Mutating a helical minibinder against shikimate kinase

Target, shikimate kinase from an Acidimicrobiia bacterium: MNLWLVGMMGSGKTTVGRVVAARTDRPFRDVDLIVAERLGTSIPDLWQRDGEDSFRAIESAIIGELASGSGAIISTGGGAILREGNRNAMRRTGTVVWLQATAPVLASRVGGSLDRPVLGGGGEGRLAELLEDRAAAYEEAAHHTVNTDGRTPAEVADEVAAWV

Starting binder, 91 residues: MTEEELEELFEKSSEYVEEQFEEFFELMGDEKDPDKFFMMLFELSEFLQDQFISKIEDMGGDGIEEVIERFEENHNDAFNSVVERYEEKQQ

Folding the sequences together gives this model.
Amino acid sequence: MNLWLVGMMGSGKTTVGRVVAARTDRPFRDVDLIVAERLGTSIPDLWQRDGEDSFRAIESAIIGELASGSGAIISTGGGAILREGNRNAMRRTGTVVWLQATAPVLASRVGGSLDRPVLGGGGEGRLAELLEDRAAAYEEAAHHTVNTDGRTPAEVADEVAAWV
Amino acid sequence: MTEEELEELFEKSSEYVEEQFEEFFELMGDEKDPDKFFMMLFELSEFLQDQFISKIEDMGGDGIEEVIERFEENHNDAFNSVVERYEEKQQ
């Protein structure tokens, strides 16, 4: 079975996922990296030419391919859970862990994942709205929720590795 | 990875990030729905960071932490520039 990491941008999925993979001696897969390897163009150009759903379609195809395998730690993009087919594929083929963070914590990490504030008040409000809109999908997809607020990637990975 | 290879990776990635955010602003700068604008901006931002972090961590070596910090500073500056320019157009 796979371990699938889901969560908003800024939740640390890739960093935590790499630590978990190392600790459990499993391969790490990053859906965004695989998408990048397959794109022949920039994401904005893809959106311009083929519409806003175009990235989602490529993302779903790669999730389906990874779901046909097993034994990997898989980091997904923040919006991957928006398609029911993706949620179903992940739940059918592995344990889904939601790396949860509050909007203020996510905002401090977005655009760099550093302590430096990236967004003003309006931008944090937009991130909070996006999280609110996605919360039901994360909850439906996840078998386990691991809160990341105030924790190091190593601490989060210790908890996540229990579900591998 | 040599210091020269790390610096070259940083320079190419930084230029790429700046180009991507400019392309994004050309596409979305006039978007009337801020929720859509920020949703797509956040997705692009996450994608670009994942690409860089994955590449540099796969290569490994001394000094990658410093290069990651420099990348993140450049990324944040480009990201914030796009947000500020968008918000000015919305008033």
């Amino acid at each position: 079975m796979n371990l699938w990491l889901v969560g908003m941008m800024g939740s640390g999925k890739t960093t935590v996922g790499r630590v978990v993979a190392a600790r459990t001696d499993r391969p790490f897969r990053d859906v965004d990296l695989i998408v990048a390897e397959r794109l022949g163009t920039s994401i904005p150009d893809l959106w311009q030419r083929d519409g806003e759903d175009s990235f989602r379609a490529i993302e779903s195809a790669i999730i389906g391919e990874l779901a046909s395998g097993s034994g990997a730690i898989i980091s997904t993009g923040g919006g991957a859970i928006l398609r029911e087919g993706n949620r179903n594929a992940m739940r059918r083929t592995g344990t889904v862990v939601w790396l949860q963070a509050t909007a203020p914590v996510l905002a401090s990490r977005v655009g760099g994942s550093l302590d430096r504030p990236v967004l003003g008040g309006g931008g944090e409000g937009r991130l909070a709205e996006l999280l609110e809109d996605r919360a039901a999908a994360y909850e439906e997809a996840a078998h386990h929720t691991v809160n990341t607020d105030g924790r190091t990637p190593a601490e989060v990975a210790d908890e996540v590795a229990a579900w591998v | 990875m040599t210091e020269e290879e790390l610096e070259e990776l940083f320079e190419k990635s930084s230029e790429y990030v700046e180009e991507q955010f400019e392309e994004f602003f050309e596409l979305m700068g006039d978007e009337k729905d801020p929720d859509k604008f920020f949703m797509m901006l956040f997705e692009l931002s996450e994608f670009l960071q994942d690409q860089f972090i994955s590449k540099i961590e796969d290569m490994g070596g001394d000094g990658i932490e410093e290069v990651i910090e420099r990348f993140e500073e450049n990324h944040n500056d480009a990201f914030n520039s796009v947000v500020e320019r968008y918000e000015e157009k919305q008033q």

The site combined a charged stretch of the target (K13, R18, D30, D32, R56) with greasier patches around I43, P44, W47 and F55 and around M9 and L127. The binder laid its second helix across it, with helices 1 and 3 contributing from the sides. All structures and mutation effects here came from computational prediction, and none was measured. The baseline below means the best design at the time, and mutations always refer to the binder.

1. F47Y. In helix 2, F47 rested against target D32, V35, A36, I43 and F55. With tyrosine there, predicted binding matched the baseline, which stayed. The ring kept those neighbors and added a hydrogen bond to the A36 backbone. Perhaps that bond only repaid the cost of taking the hydroxyl out of water.

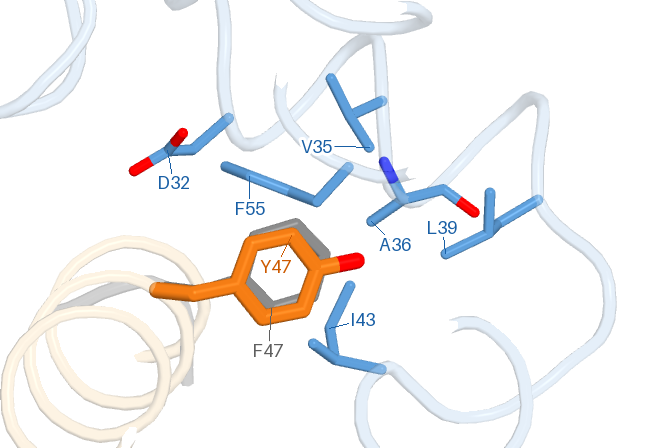
F47Y beside target V35, A36, I43 and F55, with the old side chain gray, the new one orange and target residues blue. Only one of the repeated predictions is pictured each time, with dashes for its possible hydrogen bonds; the text follows the consensus of the predictions, so the two can differ.

2. F24S+L44F+F79V. F24 in helix 1 lay against target W47, L44 in helix 2 against I43, P44 and W47, and F79 in helix 3 against V118 and L119. This mutant showed far weaker predicted binding and was dropped. Both S24 and F44 touched only target P44, while V79 just grazed V110 and L119. Thinner hydrophobic packing probably hurt, though no one mutation could be blamed.

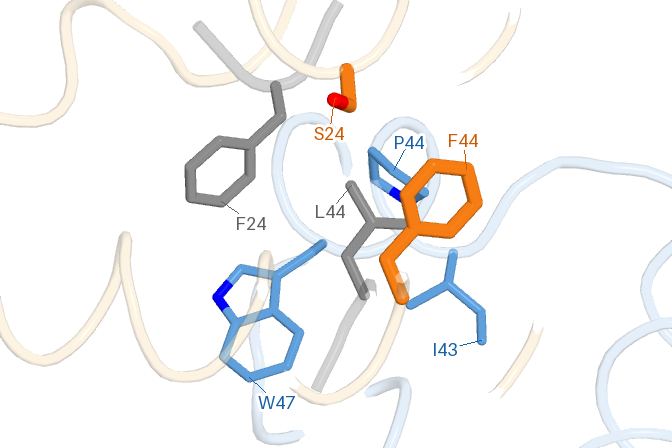
L44F and F24S near target I43, P44 and W47.

3. N76F+E87Y. Both positions were in helix 3, where N76 touched target G111 and E87 had no lasting contact. The pair yielded a tighter binder in the prediction and became the baseline. F76 settled among target M9, L106, R109 and V110, and Y87 lay against R116. Burying a ring among largely nonpolar groups was a plausible gain, but the mutations were not separated. The binder also shifted, losing the salt bridge from its E46 to target K13.

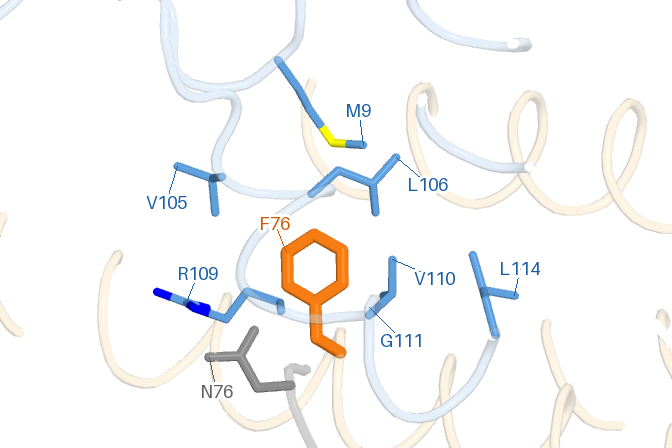
N76F among target M9, L106, R109 and V110.

4. F42V+E43D+Y86L. In helix 2, F42 now only brushed target L127, while E43 touched W47 and formed a salt bridge with R56. Y86 in helix 3 had no regular partner. The combination had no real effect on predicted binding and was not kept. D43 bridged to both target R56 and R134, V42 made only glancing contacts, and L86 reached L119. The shorter acid apparently could still serve the arginines.

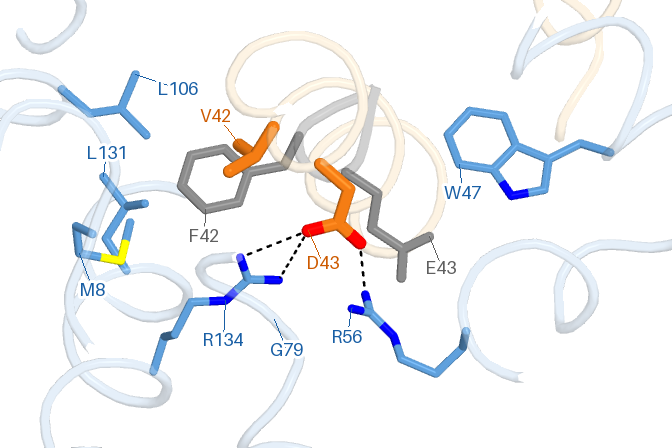
E43D and F42V near target R56, L131 and R134.

5. F47M+F79M. F47 sat among target V35, A36, L39, I43 and F55, and F79 against V110. Predicted affinity turned out lower, so the baseline stood. M47 occupied much the same pocket, M79 moved to target L119, and the binder shifted. Flexible methionines may have braced these spots less well than rings, although either change could have been responsible.

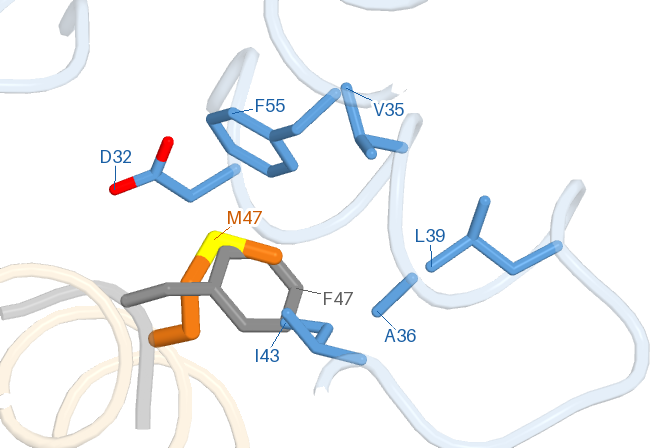
F47M beside target V35, A36, I43 and F55.

6. Y16F+K36E. Y16 in helix 1 skimmed target S42, and K36 in helix 2 formed a salt bridge with target E52. Against the baseline, the computed affinity was lower, and the mutant was discarded. F16 made no consistent contact, and E36 put a negative charge next to E52. Trading attraction for repulsion was the likelier cause, given how little Y16 had touched.

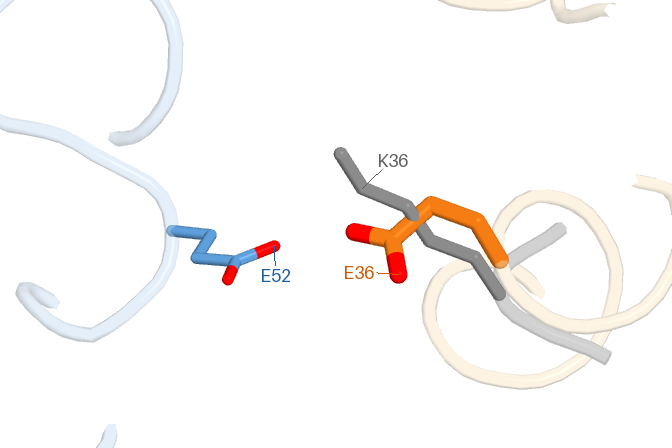
K36E next to target E52.

7. S54N. This helix 2 serine hydrogen-bonded to target T14 and D30 and touched L33. With asparagine in its place, the baseline was outperformed in predicted binding, and the mutation was carried forward. N54 kept D30 and L33 but bonded to R18 instead of T14. An amide can both donate and accept hydrogen bonds, and its extra reach probably suited the neighboring acid and arginine.

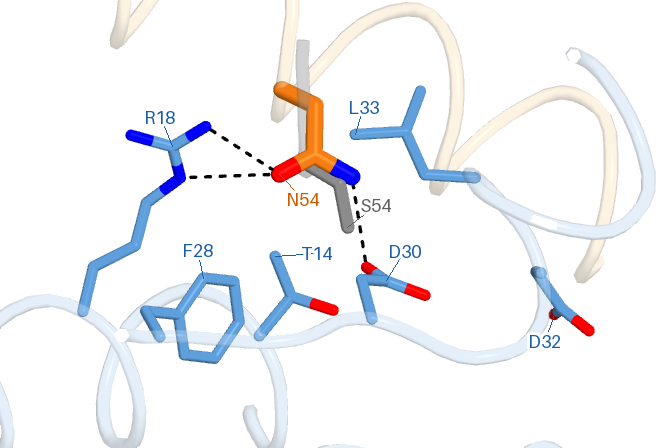
S54N near target T14, R18, D30 and L33.

8. E43I+Q49V. E43 formed salt bridges with target R56 and R134 and touched W47, with E59 nearby. Q49, also in helix 2, had only faint contact with M9 and V110. The mutant was expected to bind far more weakly and was rejected. No reliable bound arrangement emerged, so new contacts could not be read. Removing the acid between the arginines was a reasonable suspect, though beta-branched residues may also have strained the helix.

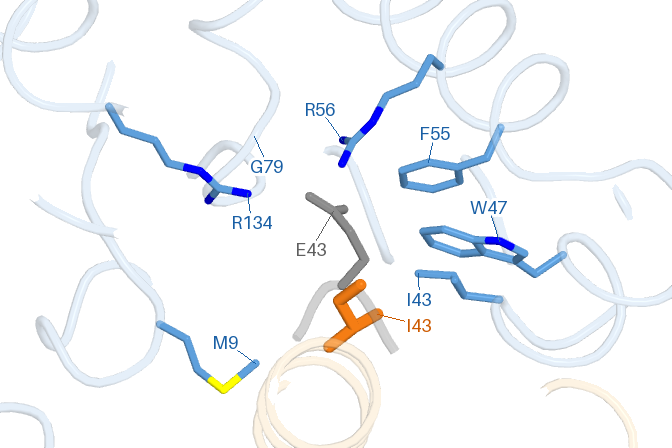
E43I with target W47, R56 and R134.

9. E43R+E84D. E43 was again paired with target R56 and R134, while E84 in helix 3 hardly reached V118. These mutations yielded a far looser binder in the model and were dropped. R43 found salt bridges with target D32 and E59, and D84 with R116. However, the arginine pairings were gone, binder K36 lost target E52, and binder F47 lost V35 and F55. The new bridges apparently did not make up for the disruption.

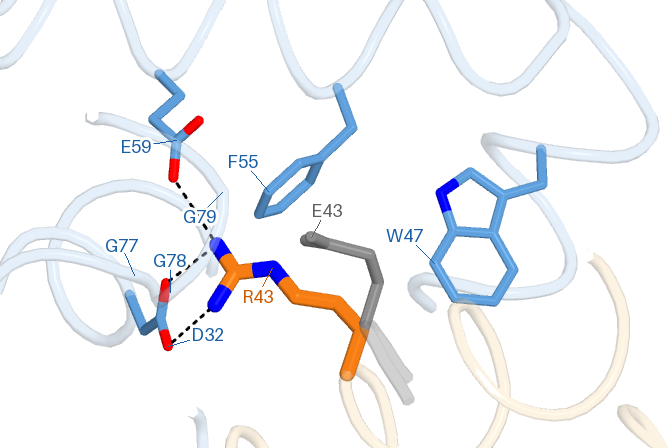
E43R near target D32, W47, F55 and E59.

10. E46D. In the middle of helix 2, E46 touched target M9 and G77, bridged to K13 and hydrogen-bonded to the G78 backbone, with the like-charged D32 close by. The mutation left predicted binding essentially unchanged, and the baseline stayed. D46 reproduced all these contacts, suggesting that either length could deliver the carboxylate.

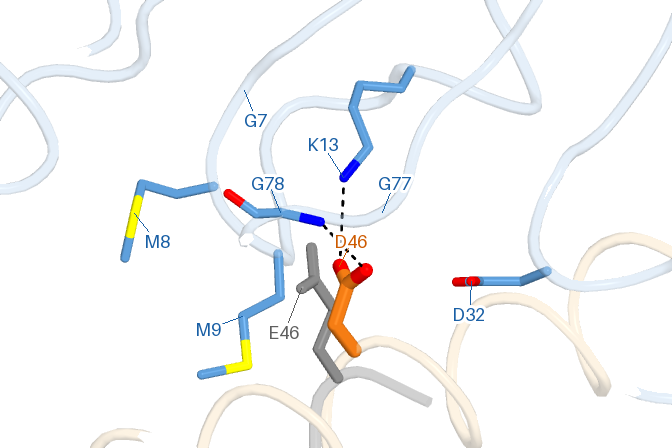
E46D beside target M9, K13, G77 and G78.

11. E23V+D50F+I53M. E23 in helix 1 hydrogen-bonded to target S42 and touched P44. In helix 2, D50 hydrogen-bonded to T14 near the acids D30 and D32, and I53 leaned on T14. Computed affinity came out far lower, and nothing was kept. V23 retained only P44, F50 lay against D32 and L33, and M53 scarcely met M9. Binder E46 and Q51 also lost their bonds to the target backbone. The lost hydrogen bonds likely outweighed any relief of charge repulsion.

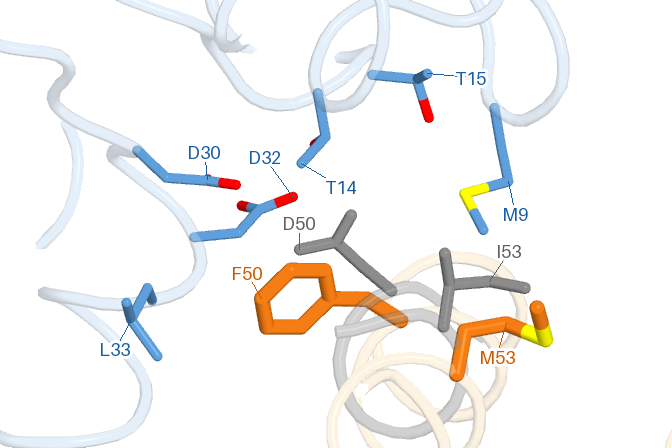
D50F and I53M near target M9, T14, D32 and L33.

12. M40H+E46H+E57L. Along helix 2, M40 touched target W47 and E52, E46 held K13 and the G78 backbone, and E57 hydrogen-bonded to T15 and touched R18. Relative to the baseline, predicted affinity was much lower, so the mutant was dropped. H40 gained a hydrogen bond to E52, and H46 bonded to the G7 and M9 backbone but lost K13. L57 lay against T14 and R18 without the T15 bond. Removing acids from this lysine- and arginine-bearing stretch may have hurt, but the causes could not be separated.

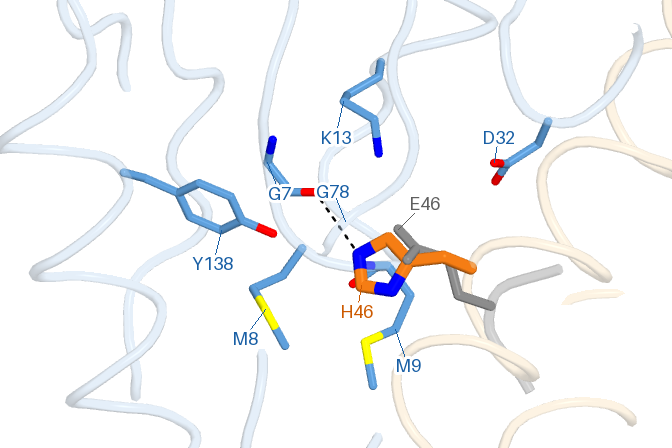
E46H among target G7, M8, M9, K13 and G78.

13. Q20R+D35S+E43D. Q20 in helix 1 grazed target S42, I43 and P44. In helix 2, D35 bridged to R126 near E129, and E43 to R56 and R134. With all these changes, the baseline was matched in predicted binding and remained in place. R20 stayed marginal, S35 gave up R126, and D43 kept both arginines while touching F55. The R126 bridge seemed dispensable, unless another change compensated.

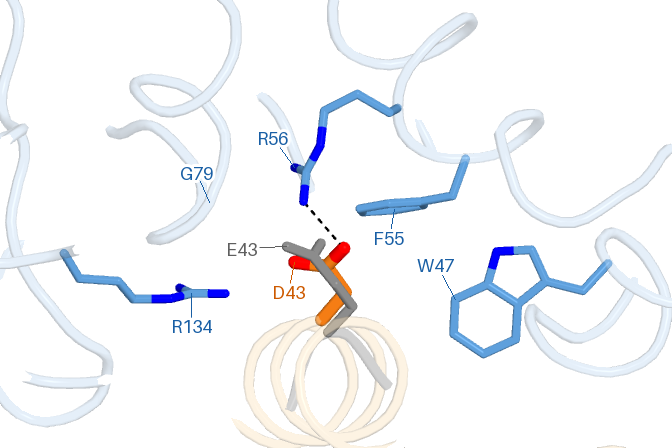
E43D near target F55, R56 and R134.

14. L27Y+F42L. L27 in helix 1 rested on target W47 and Q48, and F42 by now on M9, R126, L127 and L130. The mutant showed predicted binding on par with the baseline and was not adopted. Y27 kept the same partners, L42 met L106, L127 and R134, and binder F38 gained L127 and L130. Hydrophobic contact seemed to be redistributed with little net change.

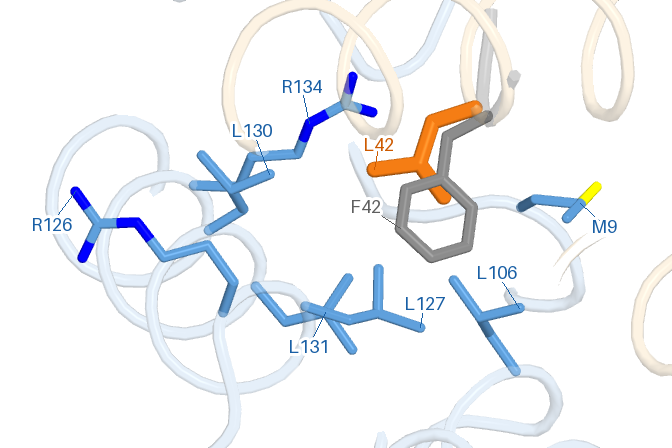
F42L among target M9, L106, L127, L130 and R134.

15. F42D. The same phenylalanine, lying against target M9, R126, L127 and L130, was changed alone. This yielded a much looser binder in the prediction and was rejected. D42 formed a salt bridge with R126 but lost the nonpolar contacts. Since valine and leucine had been tolerated in other mutants, the position probably needed hydrophobic character more than a ring.

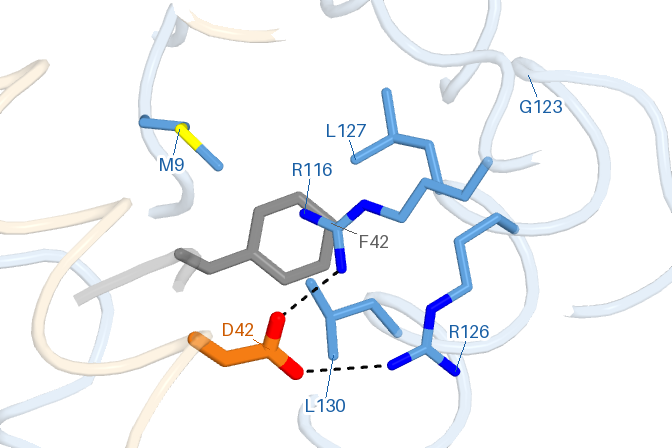
F42D near target M9, R126, L127 and L130.

16. F42L+E43D+S81D. F42 sat in that hydrophobic patch, E43 paired with target R56 and R134, and S81 in helix 3 had no stable contact. The combination improved predicted binding and became the baseline. L42 touched L127 and R134, while D43 kept both bridges and met F55. Binder F38 gained target L127 and L130, and binder E72 bridged to R109. F42L and E43D had each appeared in neutral mutants, and D81 had no steady partner, so the contacts did not fully explain the gain.

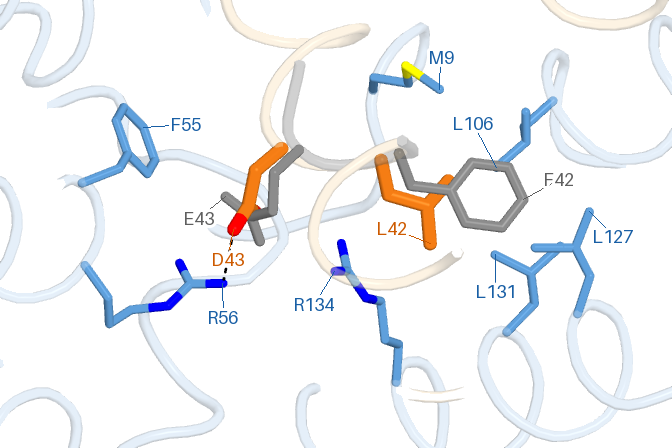
F42L and E43D near target F55, R56, L127 and R134.

17. D35Y. Near the start of helix 2, D35 lay against target R126 and formed a salt bridge with it. Predicted affinity fell far below the baseline, and the mutation was dropped. Y35 rested on R126 and E129, while binder F38 lost L127 and binder L42 lost R134. Serine had been tolerated here in mutant 13, so the ring's bulk disturbing nearby packing was a better guess than the lost charge alone.

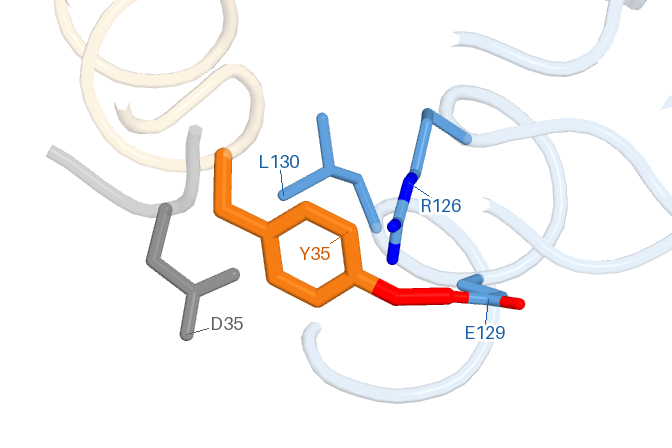
D35Y beside target R126, E129 and L130.

The best design was mutant 16, carrying F42L+E43D+S54N+N76F+S81D+E87Y. It was predicted to bind far better than the start, with a confidently modelled interface.

Final binder: MTEEELEELFEKSSEYVEEQFEEFFELMGDEKDPDKFFMMLLDLSEFLQDQFINKIEDMGGDGIEEVIERFEENHFDAFNDVVERYYEKQQ

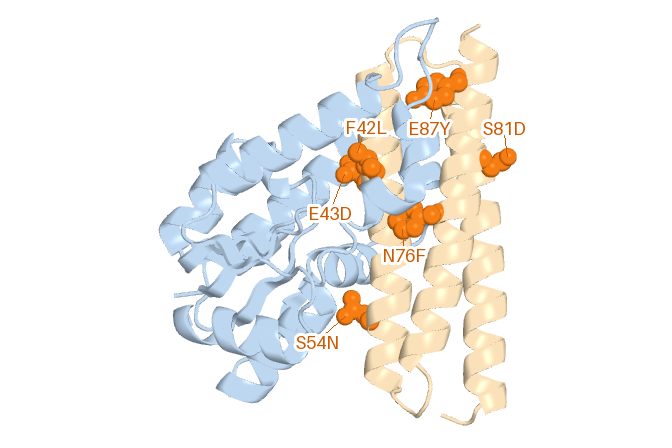
The final complex, with the target pale blue, the binder pale orange and side chains that differ from the start as orange spheres.

Overall, the predictions favored a helix 2 that matched the target's alternating greasy and charged patches. That meant a hydrophobic residue at binder position 42 near target L127, an aromatic at 47 against V35, I43 and F55, and an acid at 43 for R56 and R134. Either acid served at 46 beside target K13, and asparagine beat serine at 54 between R18 and D30.

Evidence from combined mutations also favored keeping binder K36 opposite target E52, D50 and E57 near target T14 and T15, and F24 and L44 against target W47. On helix 3, it favored F76 against target M9, L106 and V110, together with Y87 on R116.

The changes to avoid, by these predictions, were an acid at 42, a bulky ring at 35, and probably charge reversal at 36 or loss of the acid at 43. A new salt bridge or hydrogen bond was a poor trade when it cost existing packing or charge pairs.